Biochemist: What surface does this minibinder cover on its target, a DUF1905 domain-containing protein?

The target is: MVFEFNTSIGHNGFMGLIAIPDDVAMQAVQDRVKRVVANLSHKEKEITLYAAISKRHGSYSMMFSKANQKKLEVQQGDTIQVRMQEDTSKYQAPMTEELEAVLLSDYEAYEIFENLLPGKQRNIIFMIYNAKGSQKKVDLALNAMENLKIGNHNPMKFEKLL

The starting binder is: SSNREFTDEEKKAMIKAAYRIVEELSKEKVDVDVDDITSEHADEFGPVAQAYLDGDTAEYERLMAILKEKVKKAALA

The predicted pose of the binder on its target:
């Protein structure tokens, strides 16, 4: 099911937010949709956002970082067009070619990664996805796998092992 | 305190606190996500970050315990 709506950009003090109209959010909740792939457009710019639907103070929203606001060339108060659907991918997160290749090349690390709780898997996937440039993604993925193999599953505490 | 954007230093402290909560709850087999809990509980993470930045270890640990239990309860609901 595809959800389409226009909305405004807000902020919760920590991060920018995309408001989800109550009727759209209620339908998504009824369909048990939590994680989405959203196409955001403003004027002639378009980006893809990978996000969770969050509820706070009776309202529904998605996190919308300053980096993504810059890519879309928007700011607080602007209206944007949203087209989104459930993220049905294996990890419900934007798996990169770099991380996937590293996991395929190191079965010991792959097995540890597959046994992590889903939220921890997403934390690692997003850390690598957000890195700028393919070489940085590869370096981070390789280092993450070495940290998994020594029992360190917390990206905030990853040591530089390579 | 309620409607301002947090500083970069405050946001870093909030993320550190969130990762600690995720790590501790994962040992209890409770699955939570750093982005979800920082978004859903942004108001509660502010005071935690402030206690950390003030070096008030006792207050930080007290607030972290309260926040962790709130996050855990929400995740299991």
């Amino acid at each position: 099911m595809v959800f389409e709506f226009n909305t405004s950009i807000g902020h919760n003090g920590f991060m920018g937010l995309i408001a989800i109209p109550d009727d759209v959010a209620m339908q998504a909740v009824q369909d048990r949709v939590k994680r989405v792939v959203a196409n955001l457009s403003h004027k002639e710019k378009e980006i893809t956002l990978y996000a969770a639907i969050s509820k706070r103070h009776g309202s529904y929203s998605m996190m919308f970082s300053k980096a993504n606001q810059k890519k879309l060339e928007v700011q607080q108060g602007d209206t944007i067009q949203v087209r989104m659907q459930e993220d049905t991918s294996k990890y419900q997160a934007p798996m990169t070619e770099e991380l996937e290749a590293v996991l395929l090349s190191d079965y010991e690390a792959y097995e540890i990664f597959e046994n992590l709780l889903p939220g921890k898997q997403r934390n690692i996937i997003f850390m690598i996805y957000n890195a700028k440039g393919s070489q940085k993604k590869v370096d981070l993925a390789l280092n993450a796998m070495e940290n998994l193999k020594i029992g360190n599953h917390n990206p905030m505490k990853f040591e530089k092992l390579l | 305190s309620s409607n301002r954007e947090f500083t970069d230093e405050e946001k870093k402290a909030m993320i550190k606190a969130a990762y600690r909560i995720v790590e501790e709850l994962s040992k209890e087999k409770v699955d939570v996500d750093v982005d979800d809990i920082t978004s859903e509980h942004a108001d509660e993470f502010g005071p935690v970050a402030q206690a950390y930045l003030d070096g008030d270890t006792a207050e930080y640990e007290r607030l972290m315990a309260i926040l962790k239990e709130k996050v855990k309860k929400a995740a299991l609901a």

Structural biologist: Two binder helices and nearby loops cover a patch of strands, loops and helices bearing both basic and hydrophobic side chains. All structures and outcomes here come from comparing computed models, not from measurements.

Biochemist: Call the best design so far the reference. Binder Asp31 rests against target Leu117 and Pro118 and hydrogen-bonds to the Gly119 backbone. Is D31W a stronger binder?

Structural biologist: No, it is predicted to be far weaker. The variant cannot be placed reliably, so its contacts are unknown. Tryptophan probably cannot replace that hydrogen bond.

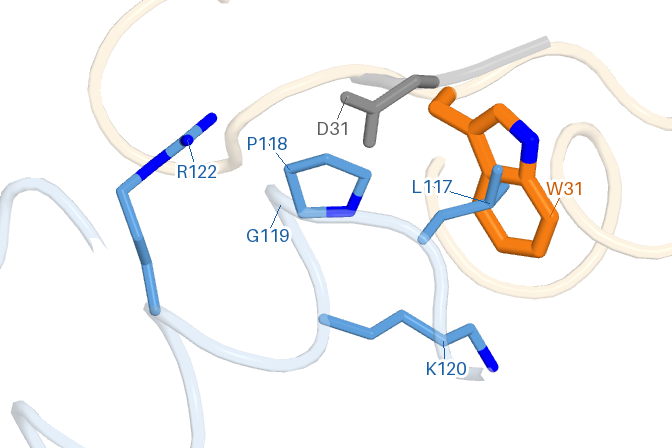
D31W laid onto the reference pose near target Leu117, Pro118 and Gly119, with the old side chain gray, the new orange and target residues blue. These views use one predicted model apiece and draw its polar contacts as dashes; the text counts only contacts that most of the models share.

Biochemist: Y19W+D31K changes that aspartate along with binder Tyr19, which touches target Pro155 and Met156. Which binds more tightly, variant or reference?

Structural biologist: The reference, by a wide predicted margin. Again no dependable pose emerges. Losing Asp31 could explain both results, though Trp19 may contribute.

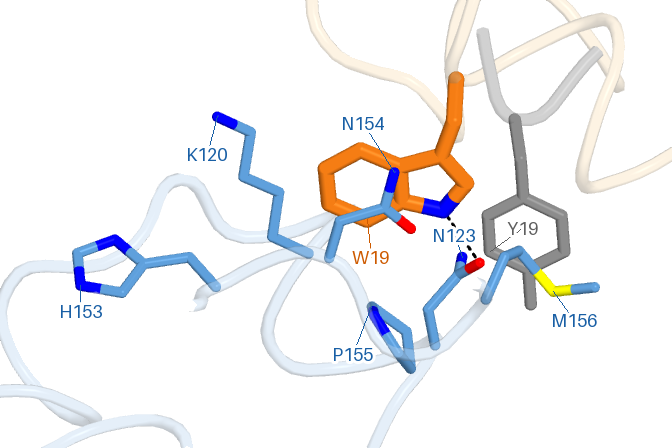
Y19W near target Asn154, Pro155 and Met156.

Biochemist: Binder Arg4 only grazes target Gly13. Does binding get better or worse with R4Y?

Structural biologist: Most likely neither, the predictions say. Tyrosine makes the same glancing contact, suggesting a peripheral loop position.

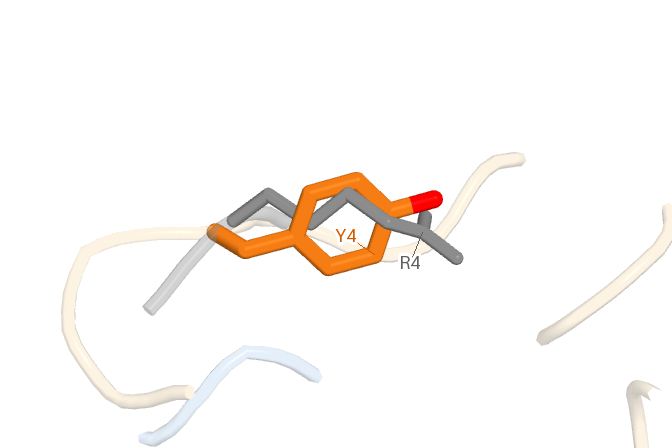
R4Y, with no target residue close enough to draw.

Biochemist: Asp36, in the binder's second helix, forms a salt bridge with target Arg35. Is D36E stronger?

Structural biologist: Yes, much stronger in the models, and it becomes the reference. Glu36 pairs with both target Arg35 and Arg122 and touches Ala52. The extra methylene probably brings its charge within reach of both arginines.

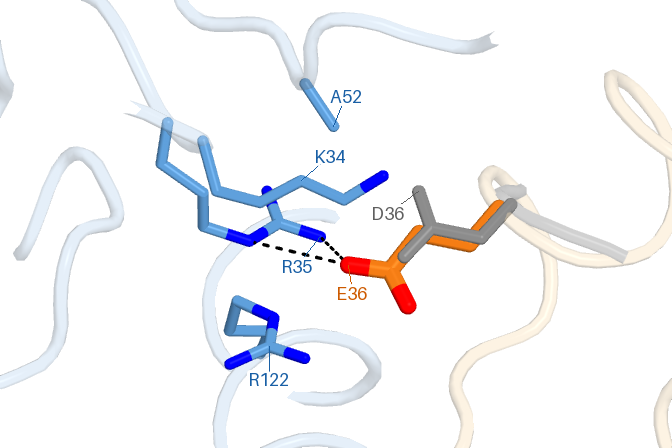
D36E with target Arg35, Ala52 and Arg122.

Biochemist: Binder Glu5 touches target His11 and pairs with Lys66, while binder Lys11 lies on target Phe14, near that same lysine. Which binds more tightly, E5R+K11L or the reference?

Structural biologist: The reference is predicted to. Arg5 hydrogen-bonds to target His11 and Gln76, and Leu11 keeps the Phe14 contact. Losing the salt bridge may outweigh relieving the repulsion between lysines, but the effects aren't separated.

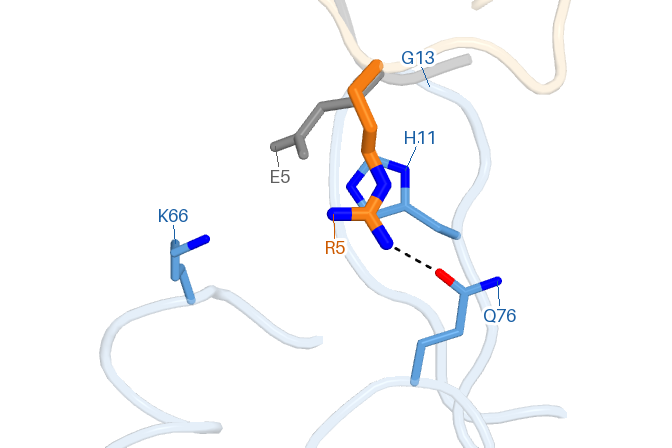
E5R with target His11, Lys66 and Gln76.

Biochemist: K11R+E23G changes binder Lys11 again, plus Glu23, which hydrogen-bonds to target Asn154 and pairs with Lys157. Better or worse?

Structural biologist: Worse, by prediction. Arg11 still meets target Phe14, but Gly23 merely brushes target Lys120, which loses its hydrogen bond to binder Ser26. Glycine removes a charge and may loosen the first helix, although Arg11 could share responsibility.

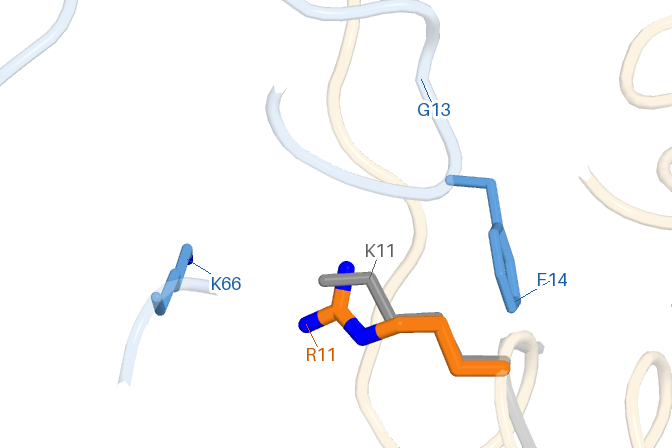
K11R with target Gly13, Phe14 and Lys66.

Biochemist: Does shortening that same glutamate, with E23D, give a stronger binder?

Structural biologist: No, it is expected to bind about as well. Asp23 touches target Asn154 and pairs with Lys120 instead of Lys157, apparently an even trade. The reference keeps Glu23.

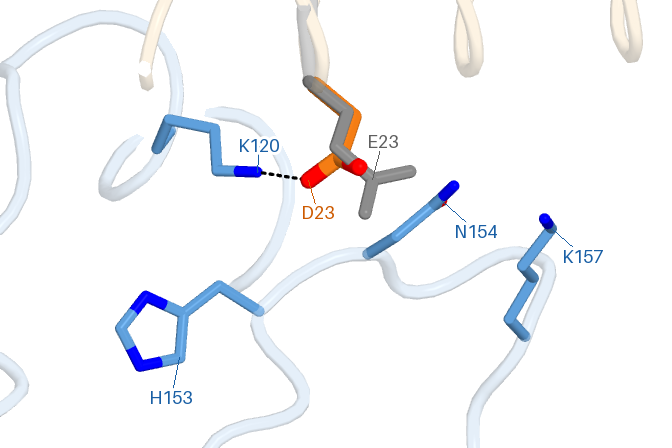
E23D with target Lys120, Asn154 and Lys157.

Biochemist: Binder Thr38 touches target Phe14, and binder Asp43 pairs with target Arg56 and hydrogen-bonds to His57. How does T38W+D43W compare with the reference?

Structural biologist: Its predicted binding is far weaker. Trp38 contacts target Phe14 and Met63, Trp43 lies against target Arg56, and both hydrogen-bond with target Asn12. However, the salt bridges from binder positions 43 and 36 disappear, perhaps because the bulky rings displace the helix as well as removing a charge.

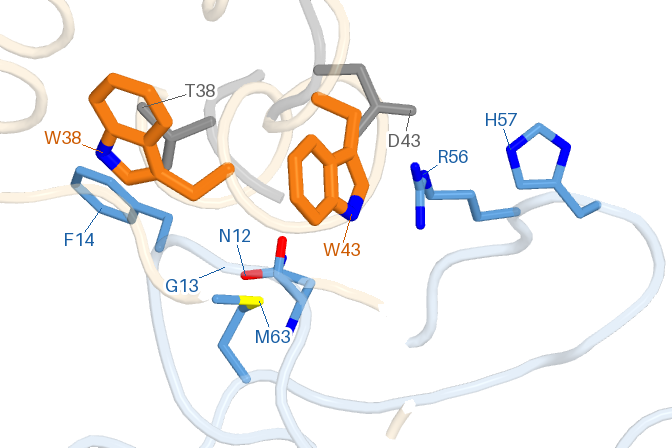
T38W+D43W with target Asn12, Phe14, Arg56 and Met63.

Biochemist: In the reference, binder Tyr19 lies against target Asn123, Asn154, Pro155 and Met156. Does Y19G improve or worsen binding?

Structural biologist: It worsens predicted binding. Gly19 scarcely reaches Met156, and binder Ser26 and Asp33 lose polar contacts, though others form elsewhere. The ring probably fills space that glycine leaves empty.

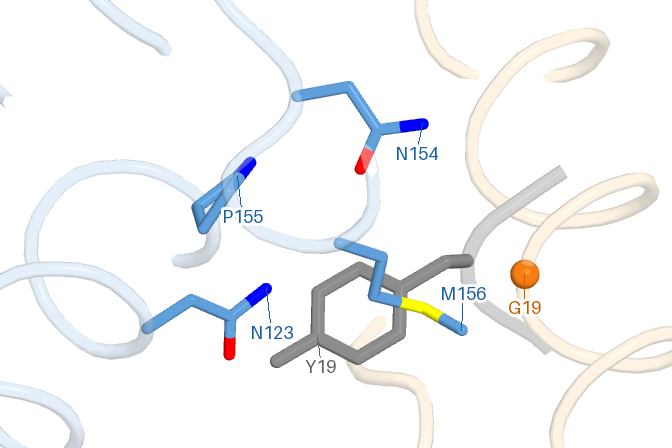
Y19G with target Asn123, Asn154, Pro155 and Met156.

Biochemist: Binder Glu40 forms a salt bridge with target Lys34. Is E40I stronger?

Structural biologist: No, weaker in the models. Ile40 touches target Ser54, but that probably cannot repay the lost charge pair.

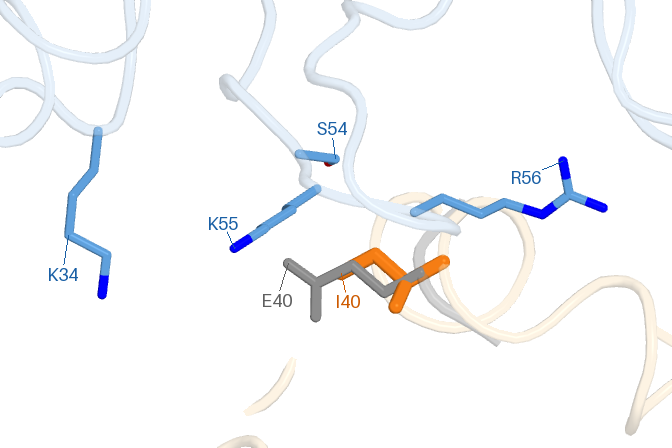
E40I with target Lys34 and Ser54.

Biochemist: Binder Asp35 and Ser39 both touch target Met63. Which holds more tightly, D35M+S39F or the reference?

Structural biologist: The variant is predicted to, and both substitutions carry forward. Met35 contacts target Phe14 and Met63. Phe39 nestles among target Asn12, Phe14, Met15, Leu17, Ser54, Met62 and Met63, with its backbone hydrogen-bonding to Asn12. Together they probably bury this largely hydrophobic patch better than small polar residues can.

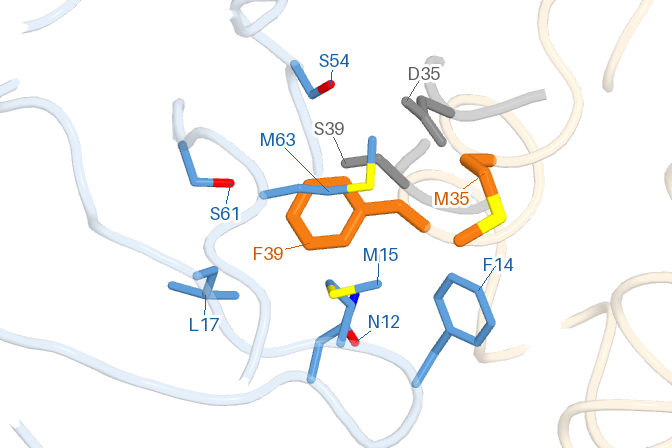
D35M+S39F with target Phe14, Met15, Leu17 and Met63.

Biochemist: Binder Asp43 still engages target Arg56 and His57. Is binding better or worse with D43E?

Structural biologist: Neither, as modelled, so Asp43 stays. Glutamate keeps both interactions, suggesting that charge matters more than length here.

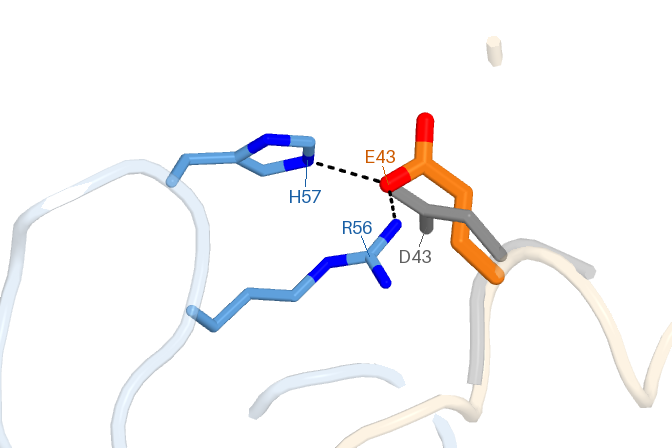
D43E with target Arg56 and His57.

Biochemist: Binder Phe6 sits against target Gly13 and Phe14, with a hydrogen bond between its backbone and Gly13's. Is F6K stronger?

Structural biologist: No, computed binding is far weaker. Lys6 finds no lasting contact, and binder Glu5 and Met35 lose their contacts with target Lys66 and Phe14, respectively, despite gains elsewhere. The ring seems to anchor this loop.

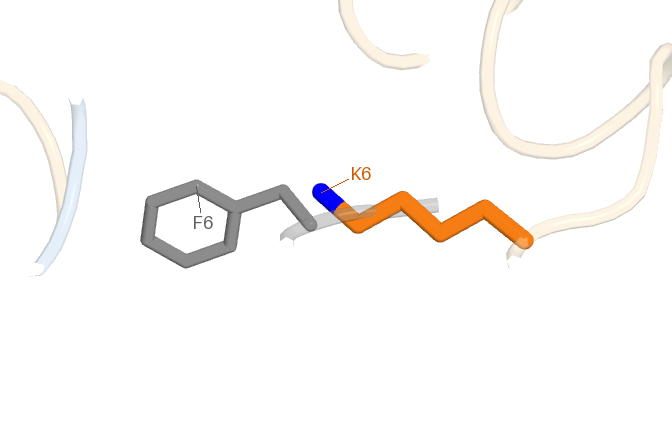
F6K, with the old binder laid onto the new pose and no target residue close enough to draw.

Biochemist: Binder Glu23 has no consistent partner in the current reference, and Thr38 touches target Phe14. Which binds more tightly, E23D+T38L or the reference?

Structural biologist: The predictions favor the variant, which becomes the reference. Asp23 pairs with target Lys120 and Lys157 and hydrogen-bonds to Asn154, while binder Tyr19 gains a hydrogen bond to target Asn123. Leu38 lies on target Phe14, which binder Phe39 no longer touches. Leucine may suit that ring better than threonine, but E23D alone was neutral in a different background, so neither substitution earns sole credit.

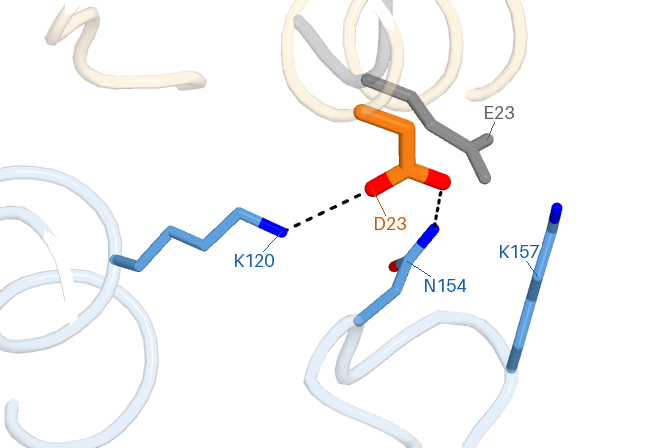
E23D with target Lys120, Asn154 and Lys157.

Biochemist: Binder Lys16 leans on target Met156. Does K16V help or hurt?

Structural biologist: Predicted binding hardly changes, so Lys16 stays. Valine touches the same methionine, presumably serving as well as lysine's hydrocarbon stem.

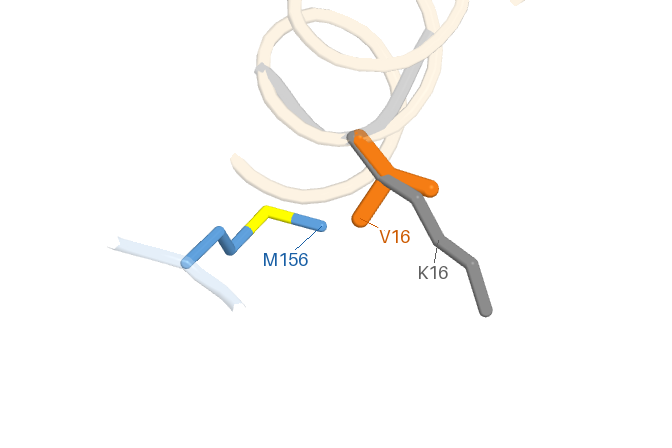
K16V with target Met156.

Biochemist: Binder Asp23 bridges target Lys120 and Lys157, and binder Phe39 covers the patch around target Leu17 and Met63. Is D23E+F39S stronger?

Structural biologist: No, it is expected to be weaker. Glu23 keeps target Asn154 and Lys157 but loses Lys120, and Ser39 touches only target Met63. Either loss could contribute.

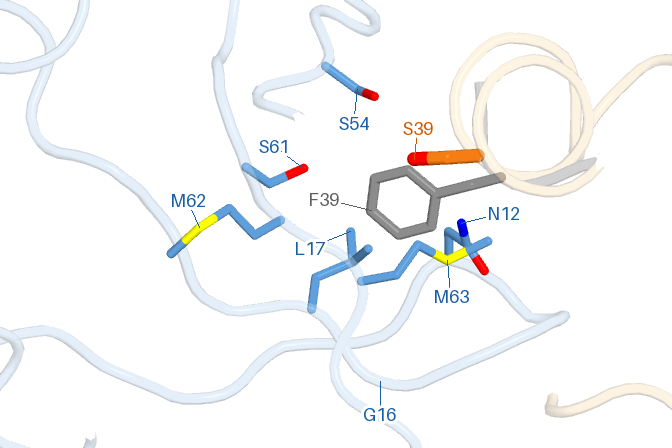
F39S with target Asn12, Leu17, Ser54 and Met63.

Biochemist: Binder Phe6 and Leu38 both touch target Phe14, and Phe6 also bonds to the target's Gly13 backbone. Which binds more tightly, F6I+L38I or the reference?

Structural biologist: The reference, by a large computed margin. Both isoleucines still touch Phe14, but the backbone hydrogen bond goes, and binder Asp33 and Glu36 lose salt bridges. Branching close to the backbone may disturb the fit. That agrees with the sensitivity seen in F6K, though L38I may also matter.

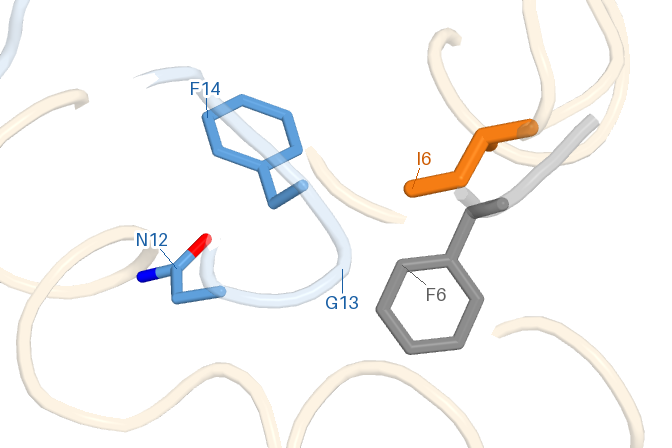
F6I with target Asn12, Gly13 and Phe14.

Biochemist: Which design ranks best overall?

Structural biologist: The one carrying E23D+D35M+D36E+T38L+S39F. It is predicted to bind far better than the start, with a confidently modelled interface.

Its sequence is: SSNREFTDEEKKAMIKAAYRIVDELSKEKVDVDVMEILFEHADEFGPVAQAYLDGDTAEYERLMAILKEKVKKAALA

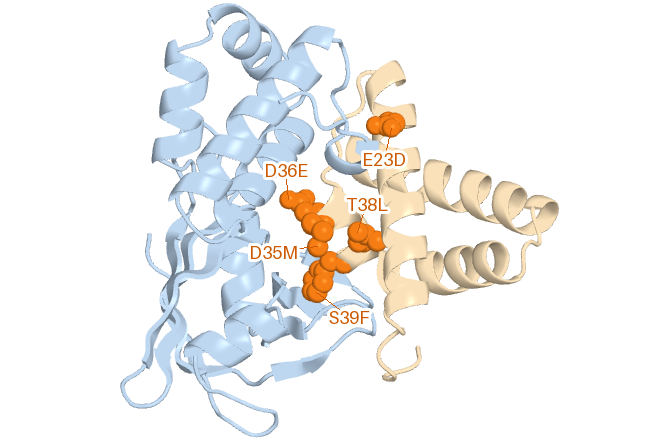
The final complex, with the target pale blue, the binder pale orange and side chains that differ from the start as orange spheres.

Biochemist: What does this target want from a binder?

Structural biologist: The predictions favor hydrophobic cover around target Phe14 and Met63, supplied by binder Phe6, Met35, Leu38 and Phe39, although the last three were only assessed in paired substitutions. They also favor a substantial side chain, here Tyr19, against target Met156.

The target's basic residues call for acids of suitable reach: Glu36 for target Arg35 and Arg122, Asp23 for target Lys120 and Lys157, and either acid at binder position 43 for target Arg56. Binder Asp31 and Glu40 appear worth keeping for their polar contacts, while positions 4 and 16 tolerate the changes tried.

The models argue against replacing binder Phe6 or Asp31, putting glycine on the first helix's contact face, or trading salt-bridging acids for hydrophobic or positive side chains.